# Nanobody substitutions against ribonuclease VapC

The target is ribonuclease VapC from Nitrospirillum amazonense.

Target sequence: MLTARRLYVDANIIIYFFKAGGVLQQKAIEAFSYAQANRIPLITSELTVAECLFGPHKAGNQALVEGYRQLFHELGIFQLVPIKLQTIEAAARLGAHHQIKLMDALHVATAIEAGCDSLLTNDLKIRAGVDVQIIQFSGL

Starting nanobody, numbered sequentially along the chain: QVQLQESGGGLVQPGGSLRLSCAASGDISSIFLMGWYRQSPGKQRELVATINFAGITDHVYSVKGRFTISRENAKNAWYLQMNSLKPEDTGVYYCHALDKGMRESWGQGTQVTVSS

Backbone model:
Amino acid sequence: MLTARRLYVDANIIIYFFKAGGVLQQKAIEAFSYAQANRIPLITSELTVAECLFGPHKAGNQALVEGYRQLFHELGIFQLVPIKLQTIEAAARLGAHHQIKLMDALHVATAIEAGCDSLLTNDLKIRAGVDVQIIQFSGL
Amino acid sequence: QVQLQESGGGLVQPGGSLRLSCAASGDISSIFLMGWYRQSPGKQRELVATINFAGITDHVYSVKGRFTISRENAKNAWYLQMNSLKPEDTGVYYCHALDKGMRESWGQGTQVTVSS
């Protein structure tokens, strides 16, 4: 059960939802359907768009590229938050303080900027102190 | 809003084949993910296969290579071709649709029985 008011979703969970199949896809569908039923906004960032598109572009998979573009630009399932310079600077401070990878810190800083109380991830190493609750996808 | 009706279930011997069909009607323009689930006796309903609006398919490991999901947009229909059926595939099969608002629609289910 998700106990979130505003939920930031990282790229891996969106990838599971879109194409992973099996248990991972089923769990992602259940999580997002629960959020909708309980009026929990699903938030992500422009950074997440890049993460979802990178693999398909490397593979030359234009159908998947167009699918992700429609998911983010046309379907309205996720609210996209832009990445501002002040958020990037906050990420550098946060990442150094919590001893986490800069990319993870960017996601956490963006979640904080967007007013998210929770961040849904499959990354066991991500940490945010008390500013954002980390919800592990594997524990759902 | 969206109504789903399955067909094509039945009794078949191990190694046999069945083709399940799901016909969609109602407010179908917002559907972006289609799937098939199954529920074996005494177990939870589990995802079997999906096809999204971009035509990308996925199948659970236990059916990969044996089952194939497909869609026919002109008929607003999805199919599950089930080959090399095993007794473990026995259960009620449900078609499933997910719309842009993350609202789920389910069919009533069709029985598939694989038995000698």

All the structures and binding effects described here come from computational prediction, and none from measurement.

## Mutant 1: G101R/E104L

Relative to the starting design, G101R/E104L is predicted to be neutral for binding. In the binder's CDR3, Arg101 only grazes target Gln36, as the glycine does. Leu104 rests against target Ser33, whereas the glutamate just brushes Ser33 and Ile29. Elsewhere, binder Phe53 loses target Gly67. The starting sequence remains the working design.

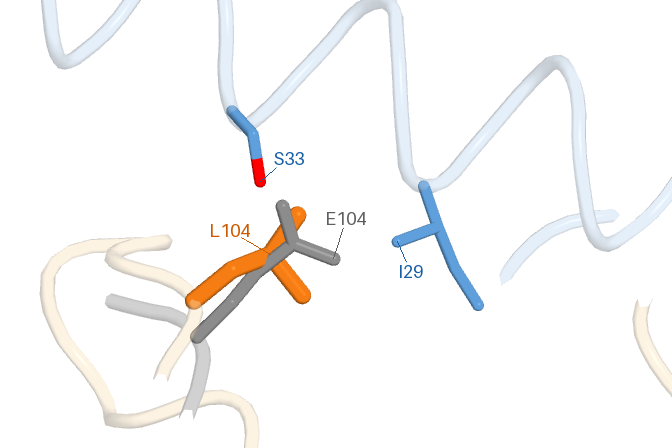
E104L beside target Ile29 and Ser33, with the old side chain in gray, the new one in orange and target residues in blue. Each close-up shows one of several predicted models, with close polar atoms joined by dashes; the text counts only contacts that most of the models share.

## Mutant 2: D58R

The predicted consequence of D58R is greatly weakened binding. Asp58, in CDR2, lies against target Ala20 and Gly21 and hydrogen-bonds to the Gly21 backbone. With arginine there, the nanobody cannot be placed reliably. A long, positive side chain probably fits poorly so close to the target's main chain. Aspartate stays.

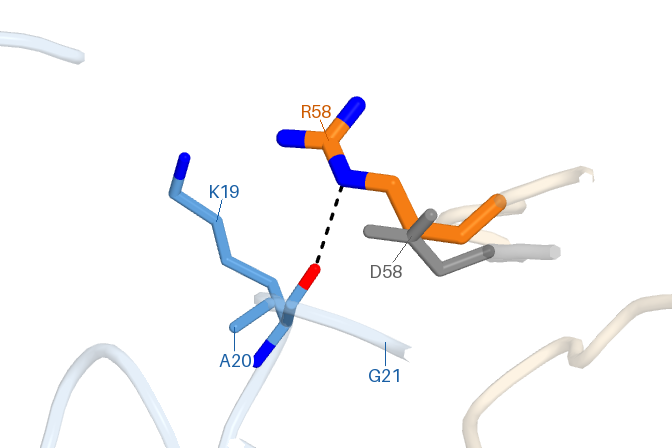
D58R with target Lys19, Ala20 and Gly21.

## Mutant 3: N52T

Grafting N52T onto the working design leaves its modelled grip about the same. Threonine keeps this CDR2 position against target Phe18 but gives up the asparagine's hydrogen bond to that residue's backbone. Binder Phe53 also loses target Phe18 and Gly67, so these interactions seem dispensable. The working design is unchanged.

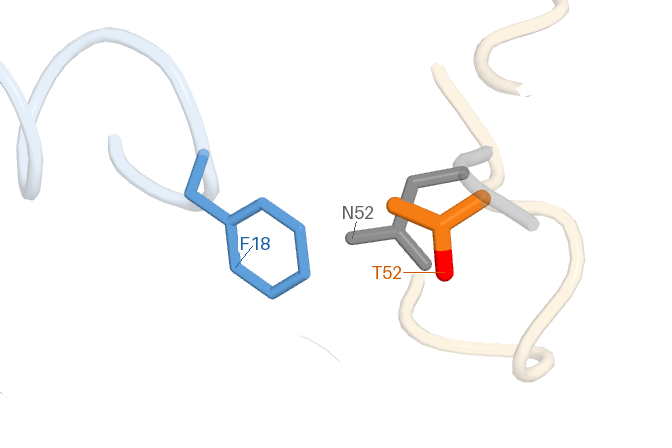
N52T next to target Phe18.

## Mutant 4: F53Q/M102L

With F53Q/M102L included, the binder is expected to track the working design closely. Binder Phe53 contacts target Phe18, Gly67, Gln70 and Leu75, while glutamine only skims the last two. In CDR3, Leu102 reproduces the methionine's packing against target Phe17, Phe32, Gln36 and Ile77, along with its backbone hydrogen bond to Ser33. Another aliphatic side chain can apparently serve this largely hydrophobic patch. Neither substitution is kept.

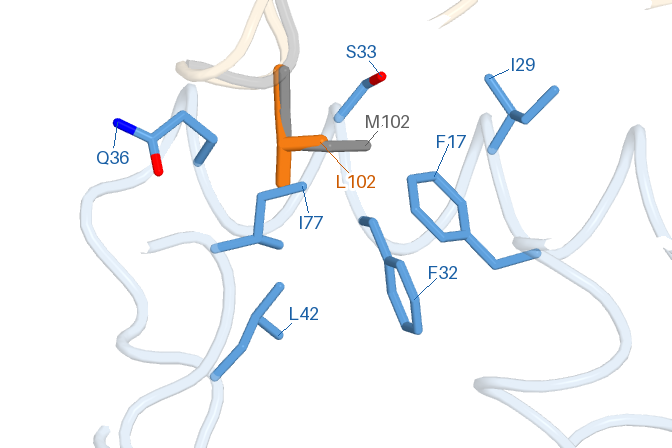
M102L among target Phe17, Phe32, Ser33, Gln36 and Ile77.

## Mutant 5: D58N

Modelling D58N suggests better binding to the target. Asn58 keeps the contacts with target Ala20 and Gly21, adds Lys19, and hydrogen-bonds to the backbone of Lys19 instead of Gly21. The amide is about the size of the carboxylate but can donate a hydrogen bond and costs less to desolvate, which may suit this stretch of main chain. D58N enters the working design.

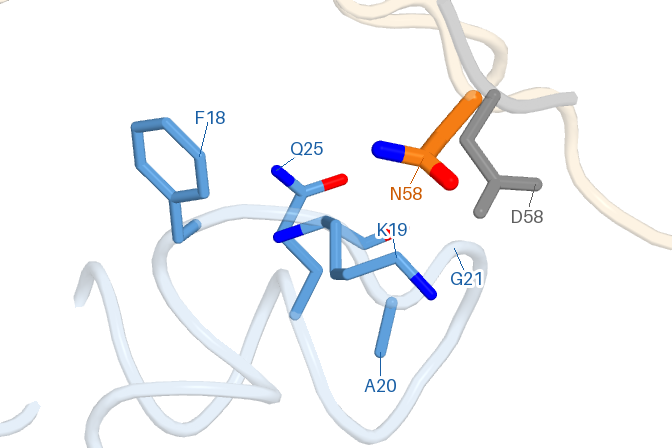
D58N beside target Phe18, Lys19, Ala20, Gly21 and Gln25.

## Mutant 6: N52K/N58K/H96W

Relative to the working design, N52K/N58K/H96W is predicted to be highly detrimental to binding. Lys52 still meets target Phe18 but lacks the hydrogen bond, Lys58 finds no stable partner, and Trp96 leans on target Ile29, which the histidine hardly reaches. The nanobody shifts: its Phe32 trades target Ile77 for Phe18, its Leu33 leaves Ile29, and its Phe53 leaves Phe18. Lys58 is a suspect, given the arginine result, but its effect is not isolated. The mutant is dropped.

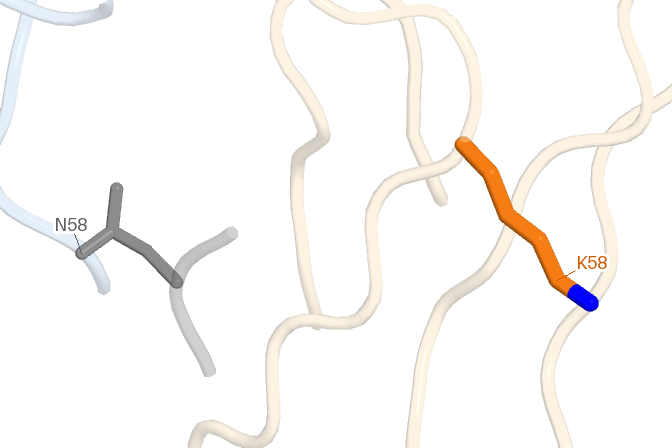
N58K, with the old binder laid onto the new pose and no target residue near enough to draw.

## Mutant 7: N52T/G101R/E104Q

The computed consequence of N52T/G101R/E104Q is strengthened binding. The substituted residues explain little: Thr52 touches target Phe18 without the hydrogen bond, Arg101 grazes target Gln36, and Gln104 sits on target Ser33 as the glutamate does in this background. Binder Asn58, however, now bonds to the backbone of target Phe18 and releases Ala20, while binder Phe53 loses target Phe18 and Gly67. Asn58 may be taking over the role of Asn52, though no one substitution can be credited. All three are carried forward.

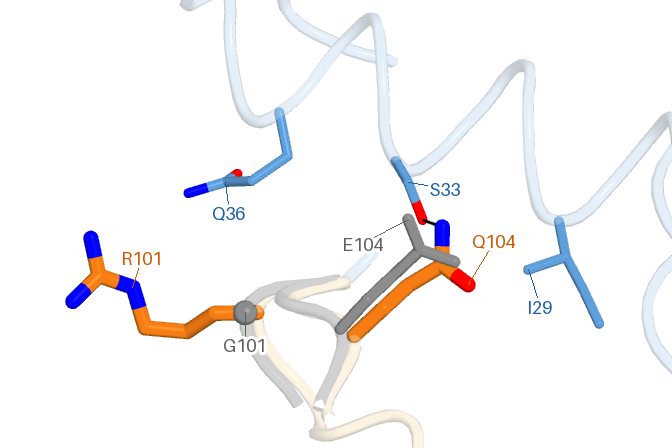
E104Q and G101R with target Ile29, Ser33 and Gln36.

## Mutant 8: A54V

Adding A54V to the working design leaves its predicted hold essentially unchanged. Ala54, in CDR2, is just within reach of target Gln70, and the larger valine settles against target Gly67. This small helix contact seems to be worth little, and alanine stays.

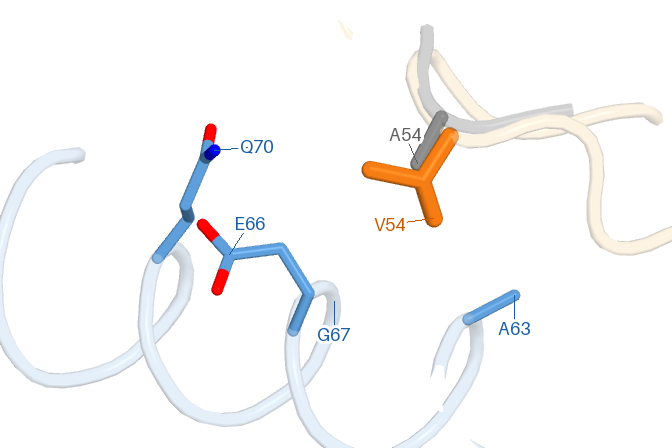
A54V facing target Ala63, Glu66, Gly67 and Gln70.

## Mutant 9: N58E/M102Y/Q104L

With N58E/M102Y/Q104L, the binder is expected to fall far short of the working design. Glu58 forms a salt bridge with target Lys19 but forfeits the hydrogen bond to the Phe18 backbone. Tyr102 keeps most of the methionine's partners but misses target Phe32, Leu104 stays on target Ser33, and binder Leu98 loses target Ile29. Extra length at 58 or a rigid ring at 102 could be responsible, and the new charge pair does not rescue the mutant. It is discarded.

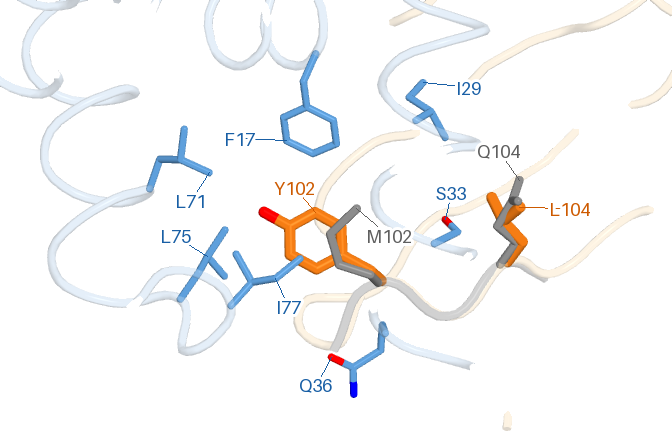
M102Y and Q104L near target Phe17, Ile29, Ser33, Gln36 and Ile77.

## Mutant 10: L98Y

Modelling L98Y suggests much poorer binding. Leu98, in CDR3, spans target Phe17 and Ile29, while tyrosine retains only Ile29. Although binder Met102 gains packing against target Ser33, the framework suffers: Tyr37 leaves target Gln26, Arg45 loses its backbone hydrogen bond to that residue, and Leu47 leaves target Gln25. The bulkier ring probably props the two surfaces apart. Leucine is retained.

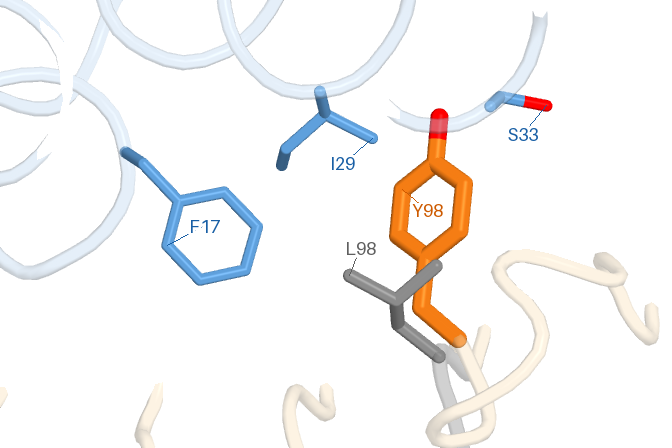
L98Y beside target Phe17, Ile29 and Ser33.

## Mutant 11: N58D/R101S

N58D/R101S is predicted to be detrimental to binding relative to the working design. Asp58 still contacts target Lys19 and Gly21, but its hydrogen bond goes to the backbone of Gly21 rather than Phe18. Ser101, like arginine, hardly meets target Gln36. Position 58 is the likelier cause, since this reverses the substitution in mutant 5. Neither change is adopted.

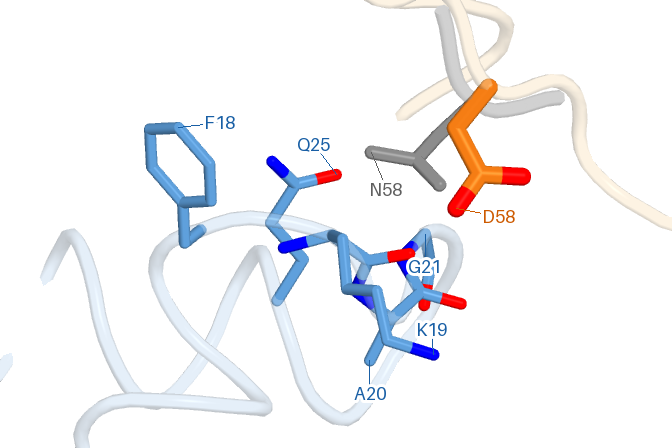
N58D with target Phe18, Lys19, Ala20, Gly21 and Gln25.

## Mutant 12: F32Y/L33Y/L98Y

The expected consequence of F32Y/L33Y/L98Y is severely weakened binding. The original residues all cover hydrophobic surface: binder Phe32 lies on target Phe17, Leu75 and Ile77, binder Leu33 on Ile29, and binder Leu98 on Phe17 and Ile29. The mutant yields no trustworthy bound arrangement. Added bulk and hydroxyl groups plausibly disrupt this patch, but L98Y is so damaging alone that the CDR1 substitutions cannot be judged. All are dropped.

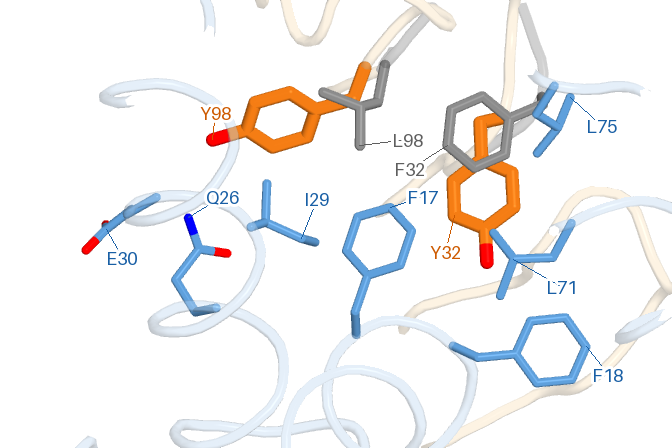
F32Y and L98Y near target Phe17, Phe18, Ile29, Leu71 and Leu75.

## Mutant 13: A54N/I56M/M102N

Grafting A54N/I56M/M102N onto the working design greatly loosens its modelled grip. Asn54 makes only glancing contacts, and Met56 keeps the isoleucine's hold on target Phe18 and Leu64. Asn102 preserves the backbone hydrogen bond to target Ser33 but loses Phe17 and Ile77, and binder Asn58 no longer bonds to target Phe18. A short, polar residue at 102 is a plausible cause, although the other substitutions may contribute. The working design stands.

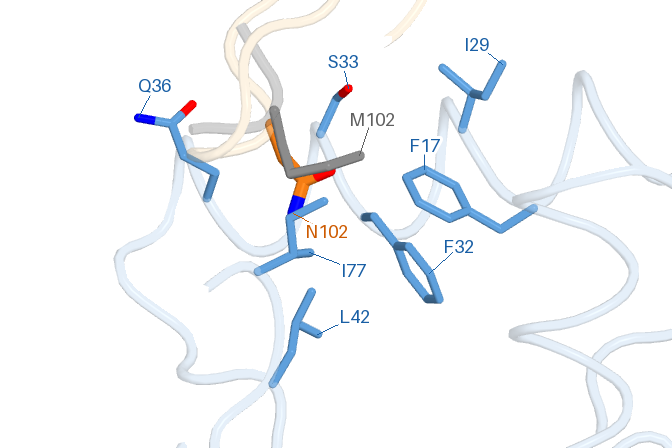
M102N among target Phe17, Phe32, Ser33, Gln36 and Ile77.

## Mutant 14: L33M/I56V/Q104R

A binder carrying L33M/I56V/Q104R is predicted to roughly match the working design. Met33 contacts target Phe17 in place of Ile29, and Val56 exchanges target Phe18 for Ala63 while keeping Leu64. Arg104 stays on target Ser33, and binder Phe32 gains target Gln70. Packing seems mostly to be redistributed, and the mutant is not carried forward.

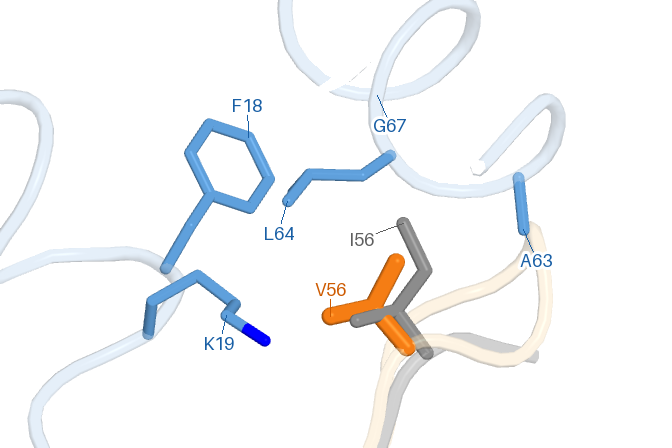
I56V near target Phe18, Lys19, Ala63, Leu64 and Gly67.

## Mutant 15: N58L

The calculation for N58L points to far poorer binding. Leucine lies against target Phe18 and Lys19, but loses Gly21 and cannot make the asparagine's hydrogen bond to the Phe18 backbone. Binder Ile56 gains target Ala63, while binder Gln104 loses target Ser33. Since leucine is close to asparagine in size, this site appears to need polarity as well as compactness. Asparagine stays.

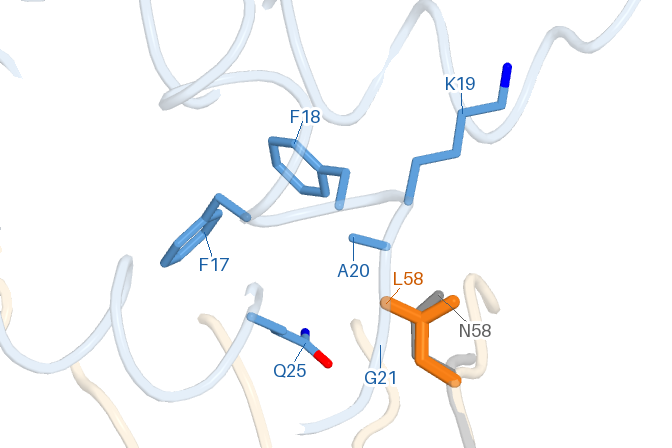
N58L beside target Phe18, Lys19, Ala20 and Gly21.

## Mutant 16: I28V/L33M/N58D

Relative to the working design, I28V/L33M/N58D is computed to be neutral for binding. Neither residue at binder position 28 makes a lasting contact, while Met33 adds target Phe17 to Ile29. Asp58 touches target Lys19 and Gln25 and bonds to the backbones of Ala20 and Gly21 instead of Phe18. Binder Phe32 and Ile56 gain target Gln70 and Ala63 respectively, and the backbone of binder Thr57 bonds to target Lys19. These additions may offset the loss of asparagine. The working design is unchanged.

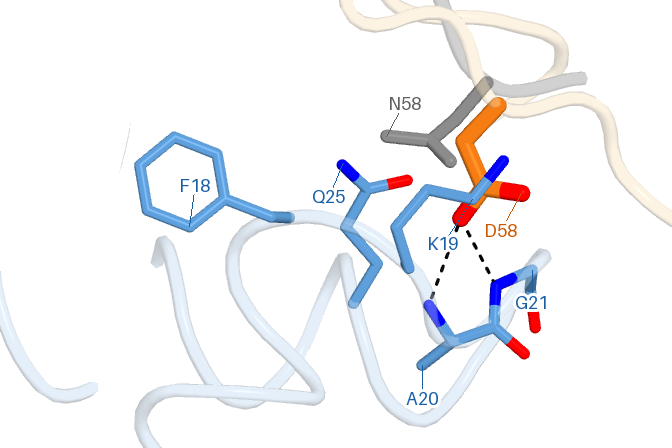
N58D alongside target Phe18, Lys19, Ala20, Gly21 and Gln25.

## Mutant 17: L33M/D99T

The predicted consequence of L33M/D99T is stronger binding. Met33 meets target Phe17 rather than Ile29, and a flexible thioether often packs well against an aromatic ring. Thr99 lightly touches target Leu75, where the aspartate has no consistent partner, and binder Ile56 gains target Ala63. Removing a charge near hydrophobic surface may also help, but neither substitution is tested alone. Both join the working design.

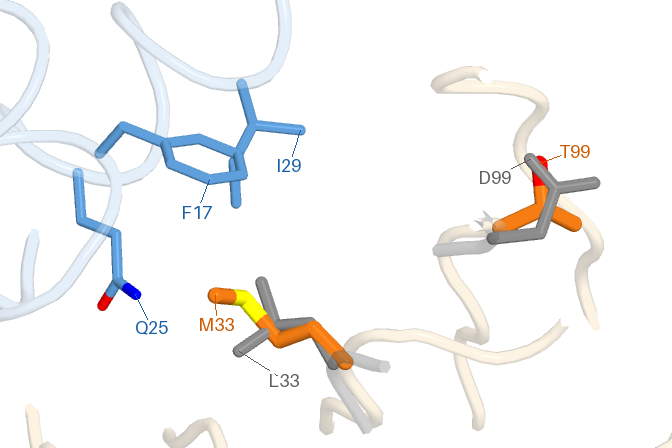
L33M and D99T with target Phe17, Gln25 and Ile29.

## Mutant 18: M33W/N58M/K100M

With M33W/N58M/K100M included, the binder is expected to underperform the working design by a wide margin. The substitutions replace Met33 on target Phe17, remove the Asn58 amide that bonds to target Phe18, and eliminate the salt bridge from binder Lys100 to target Glu74. No dependable complex emerges, so the blame cannot be divided, although a nonpolar residue at 58 recalls mutant 15. None is kept.

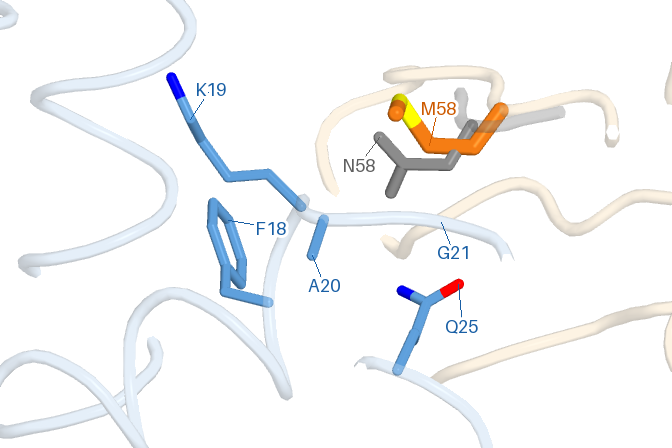
N58M with target Phe18, Lys19, Ala20, Gly21 and Gln25.

## The final design and what VapC wants

The best design overall is mutant 17. It carries L33M/N52T/D58N/D99T/G101R/E104Q and is predicted to bind far better than the starting nanobody, with a confidently modelled interface.

Final sequence: QVQLQESGGGLVQPGGSLRLSCAASGDISSIFMMGWYRQSPGKQRELVATITFAGITNHVYSVKGRFTISRENAKNAWYLQMNSLKPEDTGVYYCHALTKRMRQSWGQGTQVTVSS

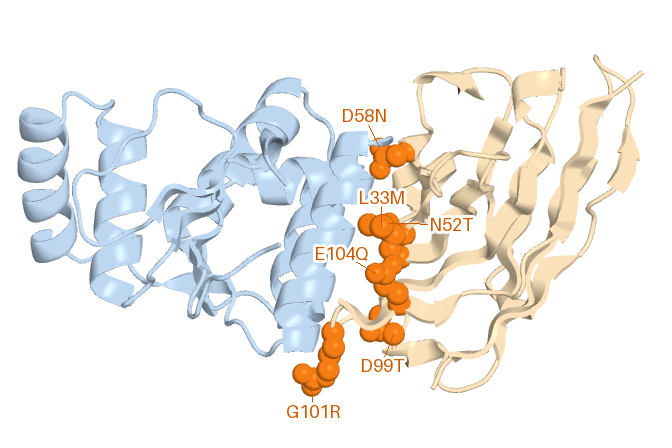
The final complex, with the target in pale blue, the binder in pale orange and side chains that differ from the start as orange spheres.

The predictions favor a short, polar side chain at binder position 58, against the target main chain from Phe18 to Gly21. Asparagine does best and aspartate is workable. Arginine and leucine are each very costly alone, and lysine, glutamate and methionine appear only in combinations that fare very poorly.

Around target Phe17, they favor hydrophobic side chains of suitable size: Phe32, Met33 or Leu33, Leu98, and Met102 or Leu102 on the binder. Binder Ile56 extends this packing over target Phe18, Ala63 and Leu64. The final model also retains framework contacts from Tyr37, Arg45, Leu47 and Val60, which together with CDR2 Thr50 engage target Gly22, Gln25 and Gln26, and it pairs binder Lys100 with target Glu74. None of these last positions is tested individually.

Binder positions 52, 53, 54, 101 and 104 look more forgiving. The changes to avoid, on these predictions, are long or nonpolar residues at 58, tyrosine at 98 and, less certainly, asparagine or tyrosine at 102 and large aromatics at 33.